The target is the Kef-type potassium/proton antiporter accessory protein (CPA2 family) from Methylophilaceae, possibly a single domain of it: MVKHRVLVVMAHPMLESSRVNRALLDAAQGCEGIQVHDLYTHYPEQMIDVAHEQALVDTHDILVFQHPMYWYSCPALLKSWFDSVLSYGWAYGGSANKLSEKAWVHTVSTGGSERVYQRRGYNCFSIAELLRPFEQTARLCGMRYLQPFLVQSADTLSDETLQEYAASYAAWLDGLAKGSWPPQVDSLQSEEAHYLAPADGAGAS
The starting binder is a nanobody, numbered sequentially from its first residue: QVQLQESGGGLVQAGGSLRLSCAASGSILSKDVMGWYRQAPGKQREFVAISASRATYIAGSVKGRFTISRDNAKNTVYLQMNSLEPEDTAVYYCNVETSTKRYWGQGTQVTVSA

Backbone model:
């Protein structure tokens, strides 16, 4: 039985040219309890209707941000969405609690393999490290930040591997809707012991 | 394709009530978003309410006075407007949103006299 209302905010500026994101979105469309919201298609002139987006967010329990990794982050319209929709007094600040306890999770596709997203890889940082600004945004809004769904090496996947990812994505979304959630991520907990070392500006130094 | 037919607008005195209806035809799913916007003369279109994923949301300016409801068997969304004020005077538009597209009705005039 569906327990949670899931909103998939799809952000891809050229979705028709992305085999991976189209396949994932088609899988999402087939899932009960999953509402898909294709941001670039709804806003071709990139003029976000903030009140509408806030109402849509308010009527859901889980926000899934599906996007490619663009410049170690997200496509521009999704960043615009965060900037305008997550407003002071609504998403954070003052007595704001509209997003409290809702879940925030990413579905990210990358051209590079897992190998390039590590300390000794070309990109030097893991996907988790590169997504830290989103983790912090979710934390500020009082949201539960969940482990993302990743599809790497997107441009070179065989049709068979792509269909396996699509099936896994459908199962993963169904799990979200039914209360079988991926682990919550809190990178601050794991890093706090490291920053307890001297020279962090604790004032007593 | 989705086609929308609004009804229920008209002239009412302040303090009165009206009930707007919007019937959707064509390819629409029970999980698609249905809602209402309004536009007063010389102003931008303003969000009023949506029904999405078994939940509803009402804009703060009309909360407590307006309610939205939905009959999925008829693909129809309703806006019950109570305690109407002159500032509620506007053309009210029905909206249906699929994953990729928004559809708009032609609008129905609501006029609230003092």
């Amino acid at each position: 039985m569906v327990k949670h209302r899931v909103l998939v905010v799809m952000a891809h500026p050229m979705l028709e040219s992305s085999r991976v994101n189209r396949a994932l979105l088609d899988a999402a469309q087939g899932c009960e309890g999953i509402q898909v919201h294709d941001l670039y298609t709804h806003y071709p002139e990139q003029m976000i209707d903030v009140a509408h987006e806030q109402a849509l967010v308010d009527t859901h329990d889980i926000l899934v941000f599906q996007h490619p990794m663009y410049w170690y982050s997200c496509p521009a319209l999704l960043k615009s969405w965060f900037d305008s929709v997550l407003s002071y007094g609504w998403a954070y600040g003052g007595s704001a609690n509209k997003l409290s306890e809702k879940a925030w999770v990413h579905t990210v596709s990358t051209g590079g393999s897992e190998r390039v997203y590590q300390r000794r890889g070309y990109n030097c940082f893991s996907i988790a490290e590169l997504l830290r600004p989103f983790e912090q945004t979710a934390r500020l809004c009082g949201m539960r930040y969940l482990q993302p769904f990743l599809v790497q090496s997107a441009d070179t996947l065989s049709d068979e591997t792509l269909q396996e990812y699509a099936a896994s994505y459908a199962a993963w979304l169904d799990g979200l809707a039914k209360g079988s959630w991926p682990p919550q991520v809190d990178s601050l907990q794991s890093e706090e012991a490291h920053y307890l070392a001297p020279a962090d500006g604790a004032g007593a130094s | 394709q989705v086609q929308l037919q609004e009804s229920g607008g008209g002239l009412v005195q302040a303090g009165g009530s009206l009930r707007l209806s919007c019937a959707a035809s064509g390819s629409i799913l029970s999980k698609d978003v249905m809602g209402w916007y309004r536009q007063a003369p010389g102003k931008q279109r303003e969000f009023v309410a949506i029904s999405a994923s078994r939940a509803t949301y009402i804009a703060g300016s009309v909360k407590g006075r307006f309610t939205i409801s939905r009959d999925n068997a008829k693909n129809t969304v309703y806006l019950q407007m109570n305690s109407l004020e002159p500032e509620d005077t506007a053309v009210y538009y029905c909206n249906v949103e699929t994953s990729t597209k928004r559809y708009w009705g032609q609008g129905t005039q609501v006029t609230v006299s003092a």
The structures, and the effect of each sequence change on binding, are computed by a structure prediction model; none of them is measured.

I'd call p.Lys101Glu neutral for binding the target, as far as the prediction goes. Residue 101 sits in CDR3, where the starting lysine makes only a marginal contact with target His42, and the glutamate that replaces it does no more. The binder's Lys31 loses one hydrogen bond, to the backbone of target Cys31. Reversing a charge probably costs little here because the side chain has so little to do at the interface. The mutant is not carried forward, and the starting sequence remains the best design so far.

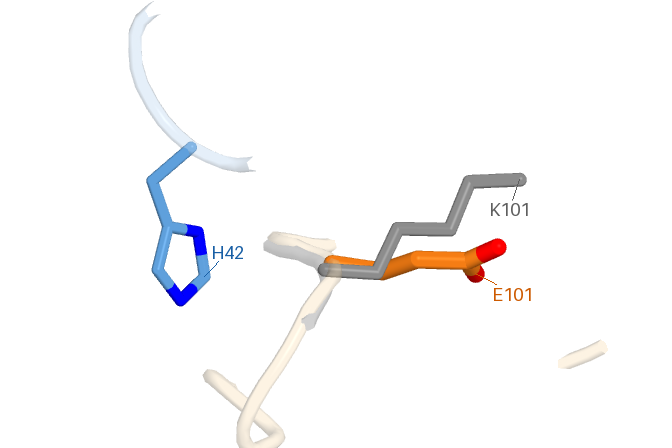
Close-up of p.Lys101Glu, with the old side chain in gray, the new one in orange and target His42 in blue. Throughout, dashed lines are the polar contacts of just the one model drawn; the discussion ignores those that don't recur across predictions.

Scored p.Lys31Phe together with p.Arg54Val. Verdict: a large predicted loss. In the best design so far, Lys31 in CDR1 hydrogen-bonds to the backbone of target Gln29, Cys31 and Ile34, while Arg54 in CDR2 only grazes target Val2 and Arg5. In the mutant, neither new side chain is placed with confidence. Phenylalanine cannot make the lysine's hydrogen bonds, which is a likely part of the cost, but the two substitutions are tested together and their shares cannot be separated. Neither is kept.

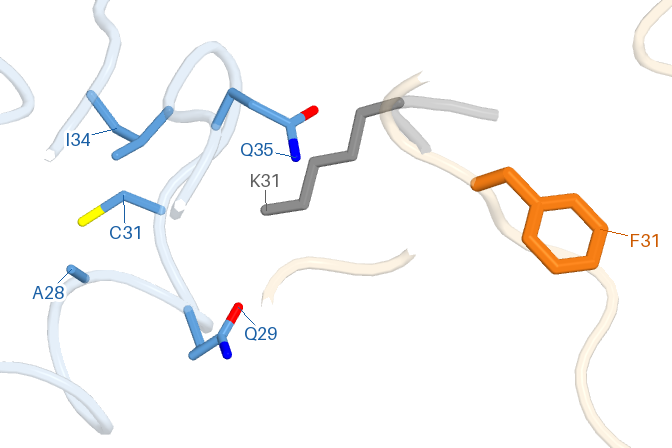
Close-up of p.Lys31Phe, laid onto the earlier design's pose, with target Ala28, Gln29, Cys31, Ile34 and Gln35.

The p.Tyr57Phe substitution greatly reduces predicted affinity for the target. Tyr57 lies in CDR2 and packs against target Ala55 and Asp58; with phenylalanine there, the model no longer gives a reliable placement. The only chemical difference is the tyrosine's hydroxyl group, so some polarity may matter at this position. The contacts, however, show no hydrogen bond from Tyr57, and they do not explain so large a drop. Tyrosine stays in the best design so far.

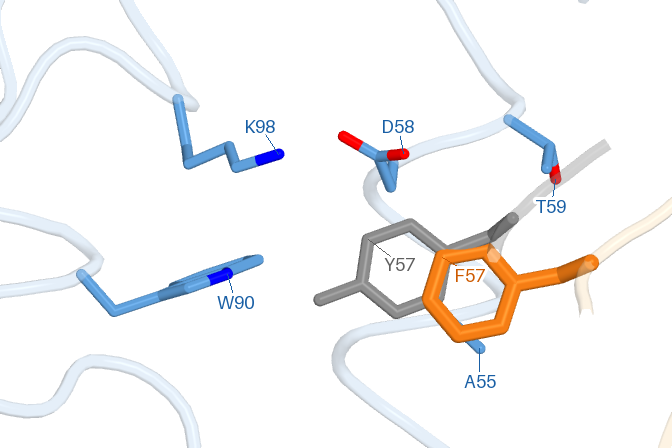
Close-up of p.Tyr57Phe, with target Ala55, Asp58, Thr59, Trp90 and Lys98.

Once p.Arg102Ser is in the sequence, predicted affinity will be far lower. Arg102, in CDR3, is one of the busiest residues of the starting interface: it forms salt bridges with target Asp49 and Glu53, hydrogen-bonds to target Tyr43, and packs against Tyr43 and His52. The serine has no confidently modelled contacts. It is short and uncharged, so it cannot replace the salt bridges, and that is the probable reason for the loss. The arginine is retained.

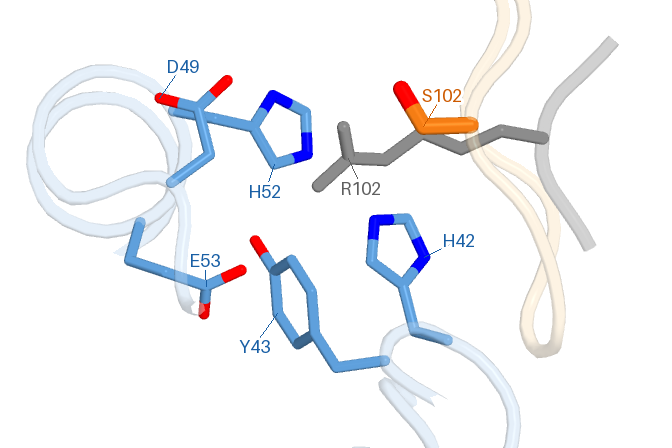
Close-up of p.Arg102Ser, with target His42, Tyr43, Asp49, His52 and Glu53.

I'd call p.Ser53Tyr with p.Tyr57Glu a loser for binding the target, by a plain margin in the prediction. Both positions are in CDR2. Ser53 packs against target Arg5 and His60 and hydrogen-bonds to His60; Tyr57 packs against target Ala55 and Asp58. Neither replacement is modelled with confidence. A glutamate at 57 would bring negative charge towards Asp58, which is a plausible source of trouble, though the pair does not show which substitution does the harm. Both are dropped.

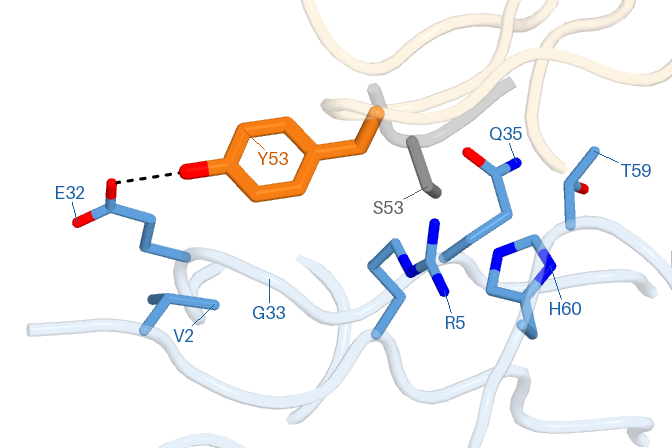
Close-up of p.Ser53Tyr, with target Val2, Arg5, Glu32, Gly33, Gln35, Thr59 and His60.

Scored p.Ser99Lys. Verdict: a predicted loss. Ser99 is a small CDR3 residue with many contacts. It hydrogen-bonds to target Gln29, packs against Val36, pairs backbone to backbone with Asp38, and makes a further hydrogen bond from its backbone to His42. None of these is confidently retained with lysine. The likeliest reason is size: a long, charged side chain replaces a very small one at a closely engaged position. Serine remains in the best design so far.

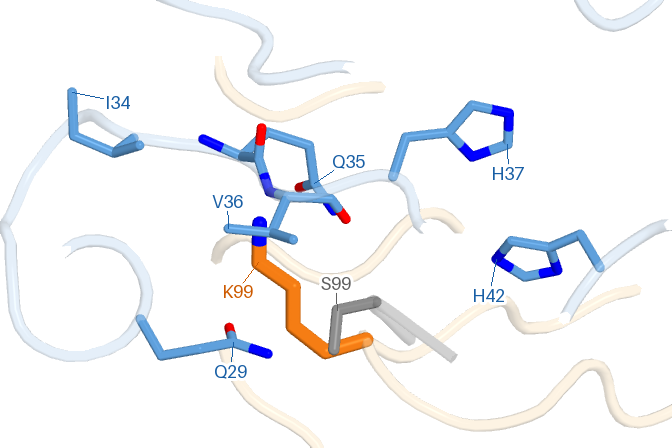
Close-up of p.Ser99Lys, laid onto the earlier design's pose, with target Gln29, Ile34, Gln35, Val36, His37 and His42.

The p.Tyr57His substitution enhances predicted affinity for the target. The histidine keeps the tyrosine's packing against target Ala55 and Asp58 and adds a hydrogen bond to Asp58. Elsewhere, the binder's Arg102 gives up its packing on target Tyr43 and its salt bridge with Glu53, so the gain comes in spite of some loss. An aromatic ring that can also hydrogen-bond to an acidic neighbour probably suits this spot. The mutant becomes the best design so far, and His57 is carried forward.

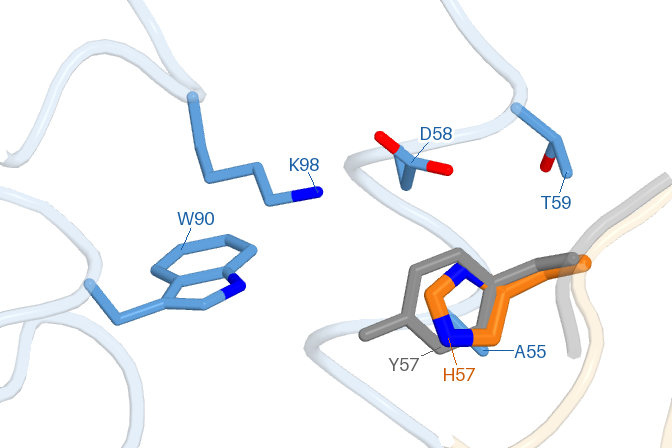
Close-up of p.Tyr57His, with target Ala55, Asp58, Thr59, Trp90 and Lys98.

Once p.Ala52Asp, p.Thr98Ser and p.Thr100Pro are in the sequence together, predicted affinity will be far lower. Ala52, in CDR2, lies lightly against target Leu56, Thr59 and His60. In CDR3, Thr98 hydrogen-bonds through its backbone to target His42, and Thr100 packs against Asp38 and Thr41. All three replacements lack a confident placement. The aspartate adds size and charge and the proline adds rigidity, but a combined test cannot say which of the three substitutions is responsible. None is kept.

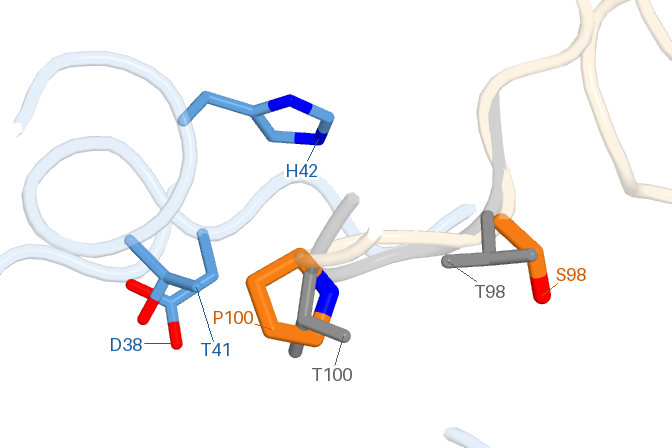
Close-up of p.Thr98Ser and p.Thr100Pro, laid onto the earlier design's pose, with target Asp38, Thr41 and His42.

I'd call the combination of p.Val33Ile, p.Ser53Leu and p.Ser99Thr neutral for binding the target, on the model's estimate. In CDR1, Ile33 keeps the valine's packing on target Leu56 and adds Gln35. In CDR2, Leu53 loses the serine's hydrogen bond to His60 and only skims Arg5 and Gly33. In CDR3, Thr99 preserves all the serine's contacts and adds a hydrogen bond to the backbone of Val36 as well as packing on Gln29. Gains and losses may offset one another. The mutant does not replace the best design so far.

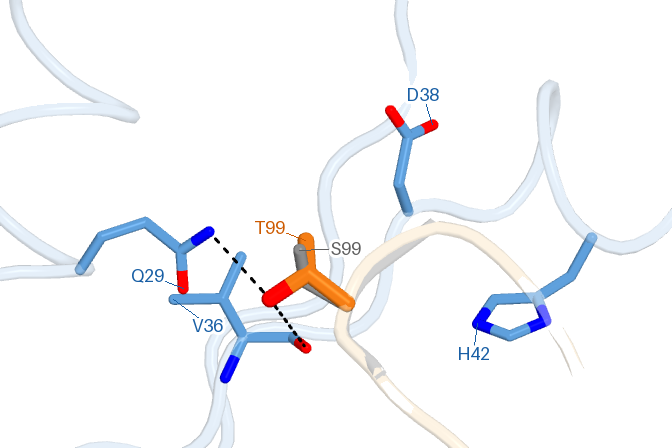
Close-up of p.Ser99Thr, with target Gln29, Val36, Asp38 and His42.

Scored p.Ala52Leu. Verdict: a large predicted loss. The alanine makes only slight contacts with target Leu56, Thr59 and His60, and the leucine that replaces it is not confidently placed at all. Leucine is nonpolar like alanine but considerably bulkier, so the likely problem is a lack of room at this CDR2 position. The alanine stays.

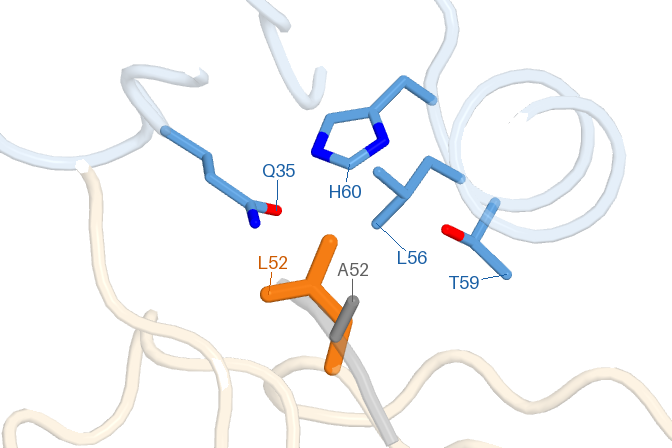
Close-up of p.Ala52Leu, with target Gln35, Leu56, Thr59 and His60.

Paired, the p.Val33Ile and p.Ser53Arg substitutions reduce predicted affinity for the target. Ile33 again packs on target Gln35 as well as Leu56. Arg53 forms a salt bridge with target Glu32 and packs against it, but the serine's contacts with Arg5 and His60 disappear. The binder's Arg102 also gains a salt bridge with Glu53. Placing a positive charge in a spot that had adjoined Arg5 may be unfavourable, yet the new contacts alone would not suggest a loss. Neither substitution is carried forward.

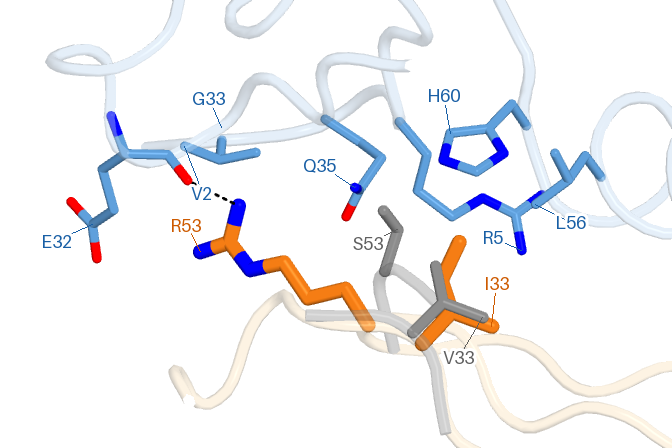
Close-up of p.Val33Ile and p.Ser53Arg, with target Val2, Arg5, Glu32, Gly33, Gln35, Leu56 and His60.

Once p.Val33Leu is in the sequence, predicted affinity will be lower. Locally the leucine looks adequate, since it packs on target Gln35 in addition to the valine's partner, Leu56. The damage appears next door in CDR2: the binder's Ser53 loses its packing on Arg5 and His60 and its hydrogen bond to His60, while Arg54 gains packing on Arg5. The larger CDR1 side chain perhaps disturbs that neighbouring loop. Valine remains in the best design so far.

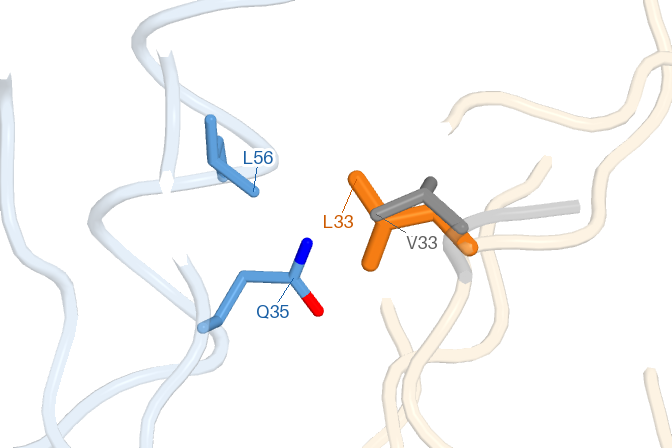
Close-up of p.Val33Leu, with target Gln35 and Leu56.

I'd call p.Lys31His a loser for binding the target, with a large predicted drop. The lysine's hydrogen bonds to the backbone of target Gln29, Cys31 and Ile34 all vanish, leaving the histidine with faint contact to Ile34 and Gln35. Histidine is shorter than lysine and probably does not reach the same partners. Lys31 is kept.

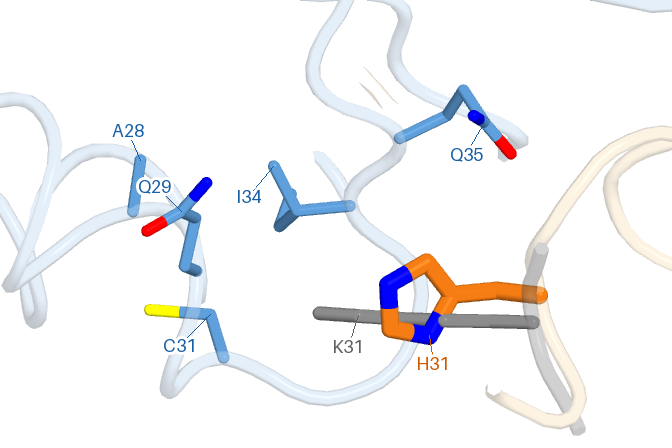
Close-up of p.Lys31His, with target Ala28, Gln29, Cys31, Ile34 and Gln35.

Scored p.Lys31Arg. Verdict: a predicted loss, though a smaller one than histidine brings at the same position. The arginine keeps the hydrogen bonds to the backbone of target Gln29 and Cys31 but not the one to Ile34. Positive charge and length are therefore not quite enough; the bulkier arginine head group may fit less well than the lysine's. The best design so far still carries Lys31.

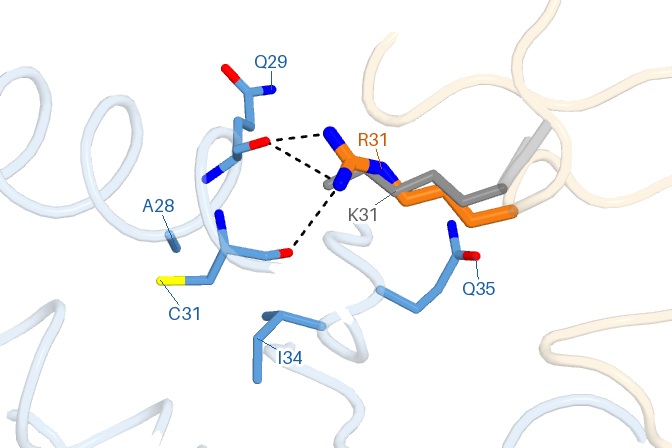
Close-up of p.Lys31Arg, with target Ala28, Gln29, Cys31, Ile34 and Gln35.

The trio p.Ser53Asn, p.Glu97Ser and p.Lys101Thr enhances predicted affinity for the target. Asn53 keeps the serine's packing on target Arg5 and His60 and its hydrogen bond to His60, and adds one to the backbone of Gly33. In CDR3, Ser97 gives up the glutamate's hydrogen bond to His52 and most of its packing on His42 and His52, while residue 101 still hardly meets His42. Lys31 gains packing on Ile34 and a backbone hydrogen bond to Gln35. Asparagine's extra polar reach is a likely contributor, but the test does not isolate it. All three substitutions are carried forward in the new best design so far.

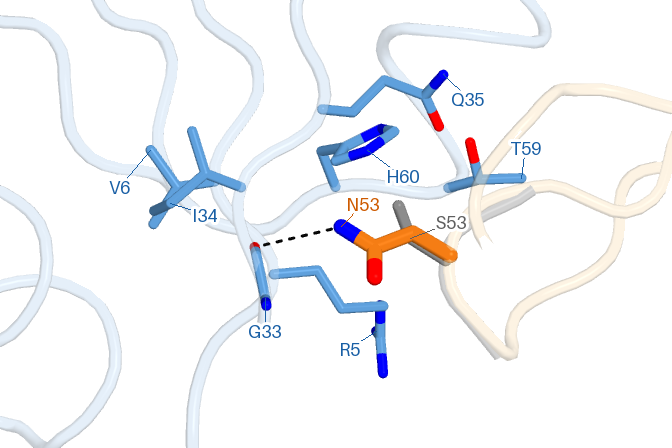
Close-up of p.Ser53Asn, with target Arg5, Val6, Gly33, Ile34, Gln35, Thr59 and His60.

Once p.Lys31Val is in the sequence, predicted affinity will be far lower. In the best design so far, Lys31 hydrogen-bonds to the backbone of target Gln29, Cys31 and Ile34, packs on Ile34, and uses its own backbone to reach Gln35. No confident contact survives with valine. A short, nonpolar side chain cannot supply the lysine's hydrogen bonds, which probably accounts for much of the loss. The lysine stays.

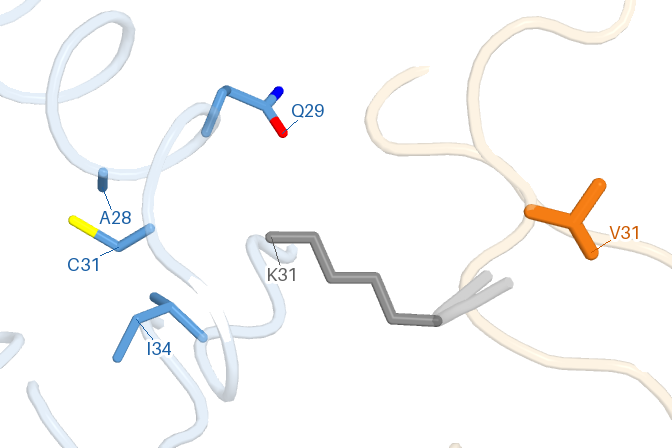
Close-up of p.Lys31Val, laid onto the earlier design's pose, with target Ala28, Gln29, Cys31 and Ile34.

I'd call p.Val33Pro with p.Arg54Gly a winner for binding the target, again as a prediction. Val33 has only slight contact with target Gln35, His52 and Leu56, whereas Pro33 packs on Gln35 and Leu56. Arg54 grazes Val2 and Arg5; Gly54 instead makes a backbone hydrogen bond to Arg5, and neighbouring Asn53 gains one too. Lys31 loses its backbone hydrogen bond to Gln35. Removing a positive side chain beside Arg5 may help, though the two substitutions are not tested apart. Both are carried forward.

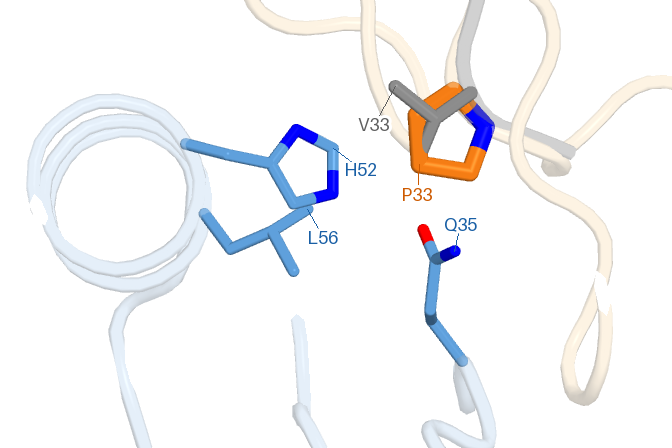
Close-up of p.Val33Pro, with target Gln35, His52 and Leu56.

This last mutant is the best design overall, and it is predicted to bind far better than the starting nanobody. It combines p.Val33Pro, p.Ser53Asn, p.Arg54Gly, p.Tyr57His, p.Glu97Ser and p.Lys101Thr: QVQLQESGGGLVQAGGSLRLSCAASGSILSKDPMGWYRQAPGKQREFVAISANGATHIAGSVKGRFTISRDNAKNTVYLQMNSLEPEDTAVYYCNVSTSTTRYWGQGTQVTVSA

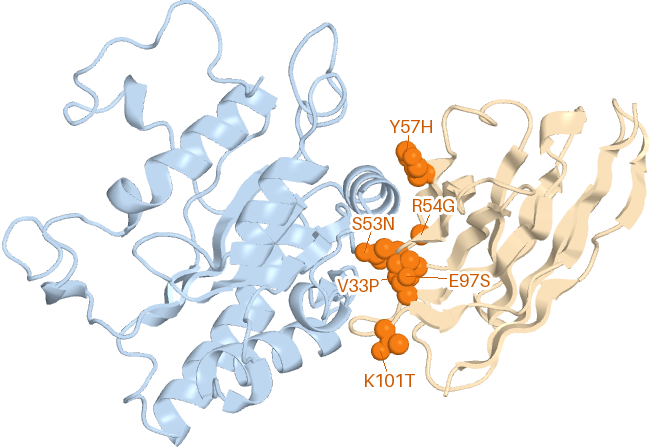
The whole complex, with the target in pale blue, the binder in pale orange and the side chains that differ from the start as orange spheres.

Taken together, the predictions favor a binder that keeps lysine at 31, where arginine is worse and histidine far worse; valine, and phenylalanine in a pair, also fare far worse. They favor arginine at 102, facing the target's acidic Asp49, and a small polar residue at 99: serine works, threonine is tolerated in a neutral combination, and lysine is unfavourable. Position 57 wants a ring that can hydrogen-bond to Asp58, so histidine is preferred to tyrosine, and phenylalanine is best avoided. Position 52 should stay small, since leucine alone is strongly disfavoured.

Other lessons are less certain because the substitutions arrive together. Asparagine at 53, proline at 33 and glycine at 54 all occur in improved designs, with contacts that fit Gly33, His60, Gln35, Leu56 and Arg5. Leucine at 33 is unfavourable on its own, while isoleucine appears only in combinations that bring no gain. Positions 97 and 101 seem to tolerate small polar residues, and 101 also accepts glutamate with little change. The main things to avoid are bulk at 52, a long charged side chain at 99, and the loss of the positive charge at 31 or 102.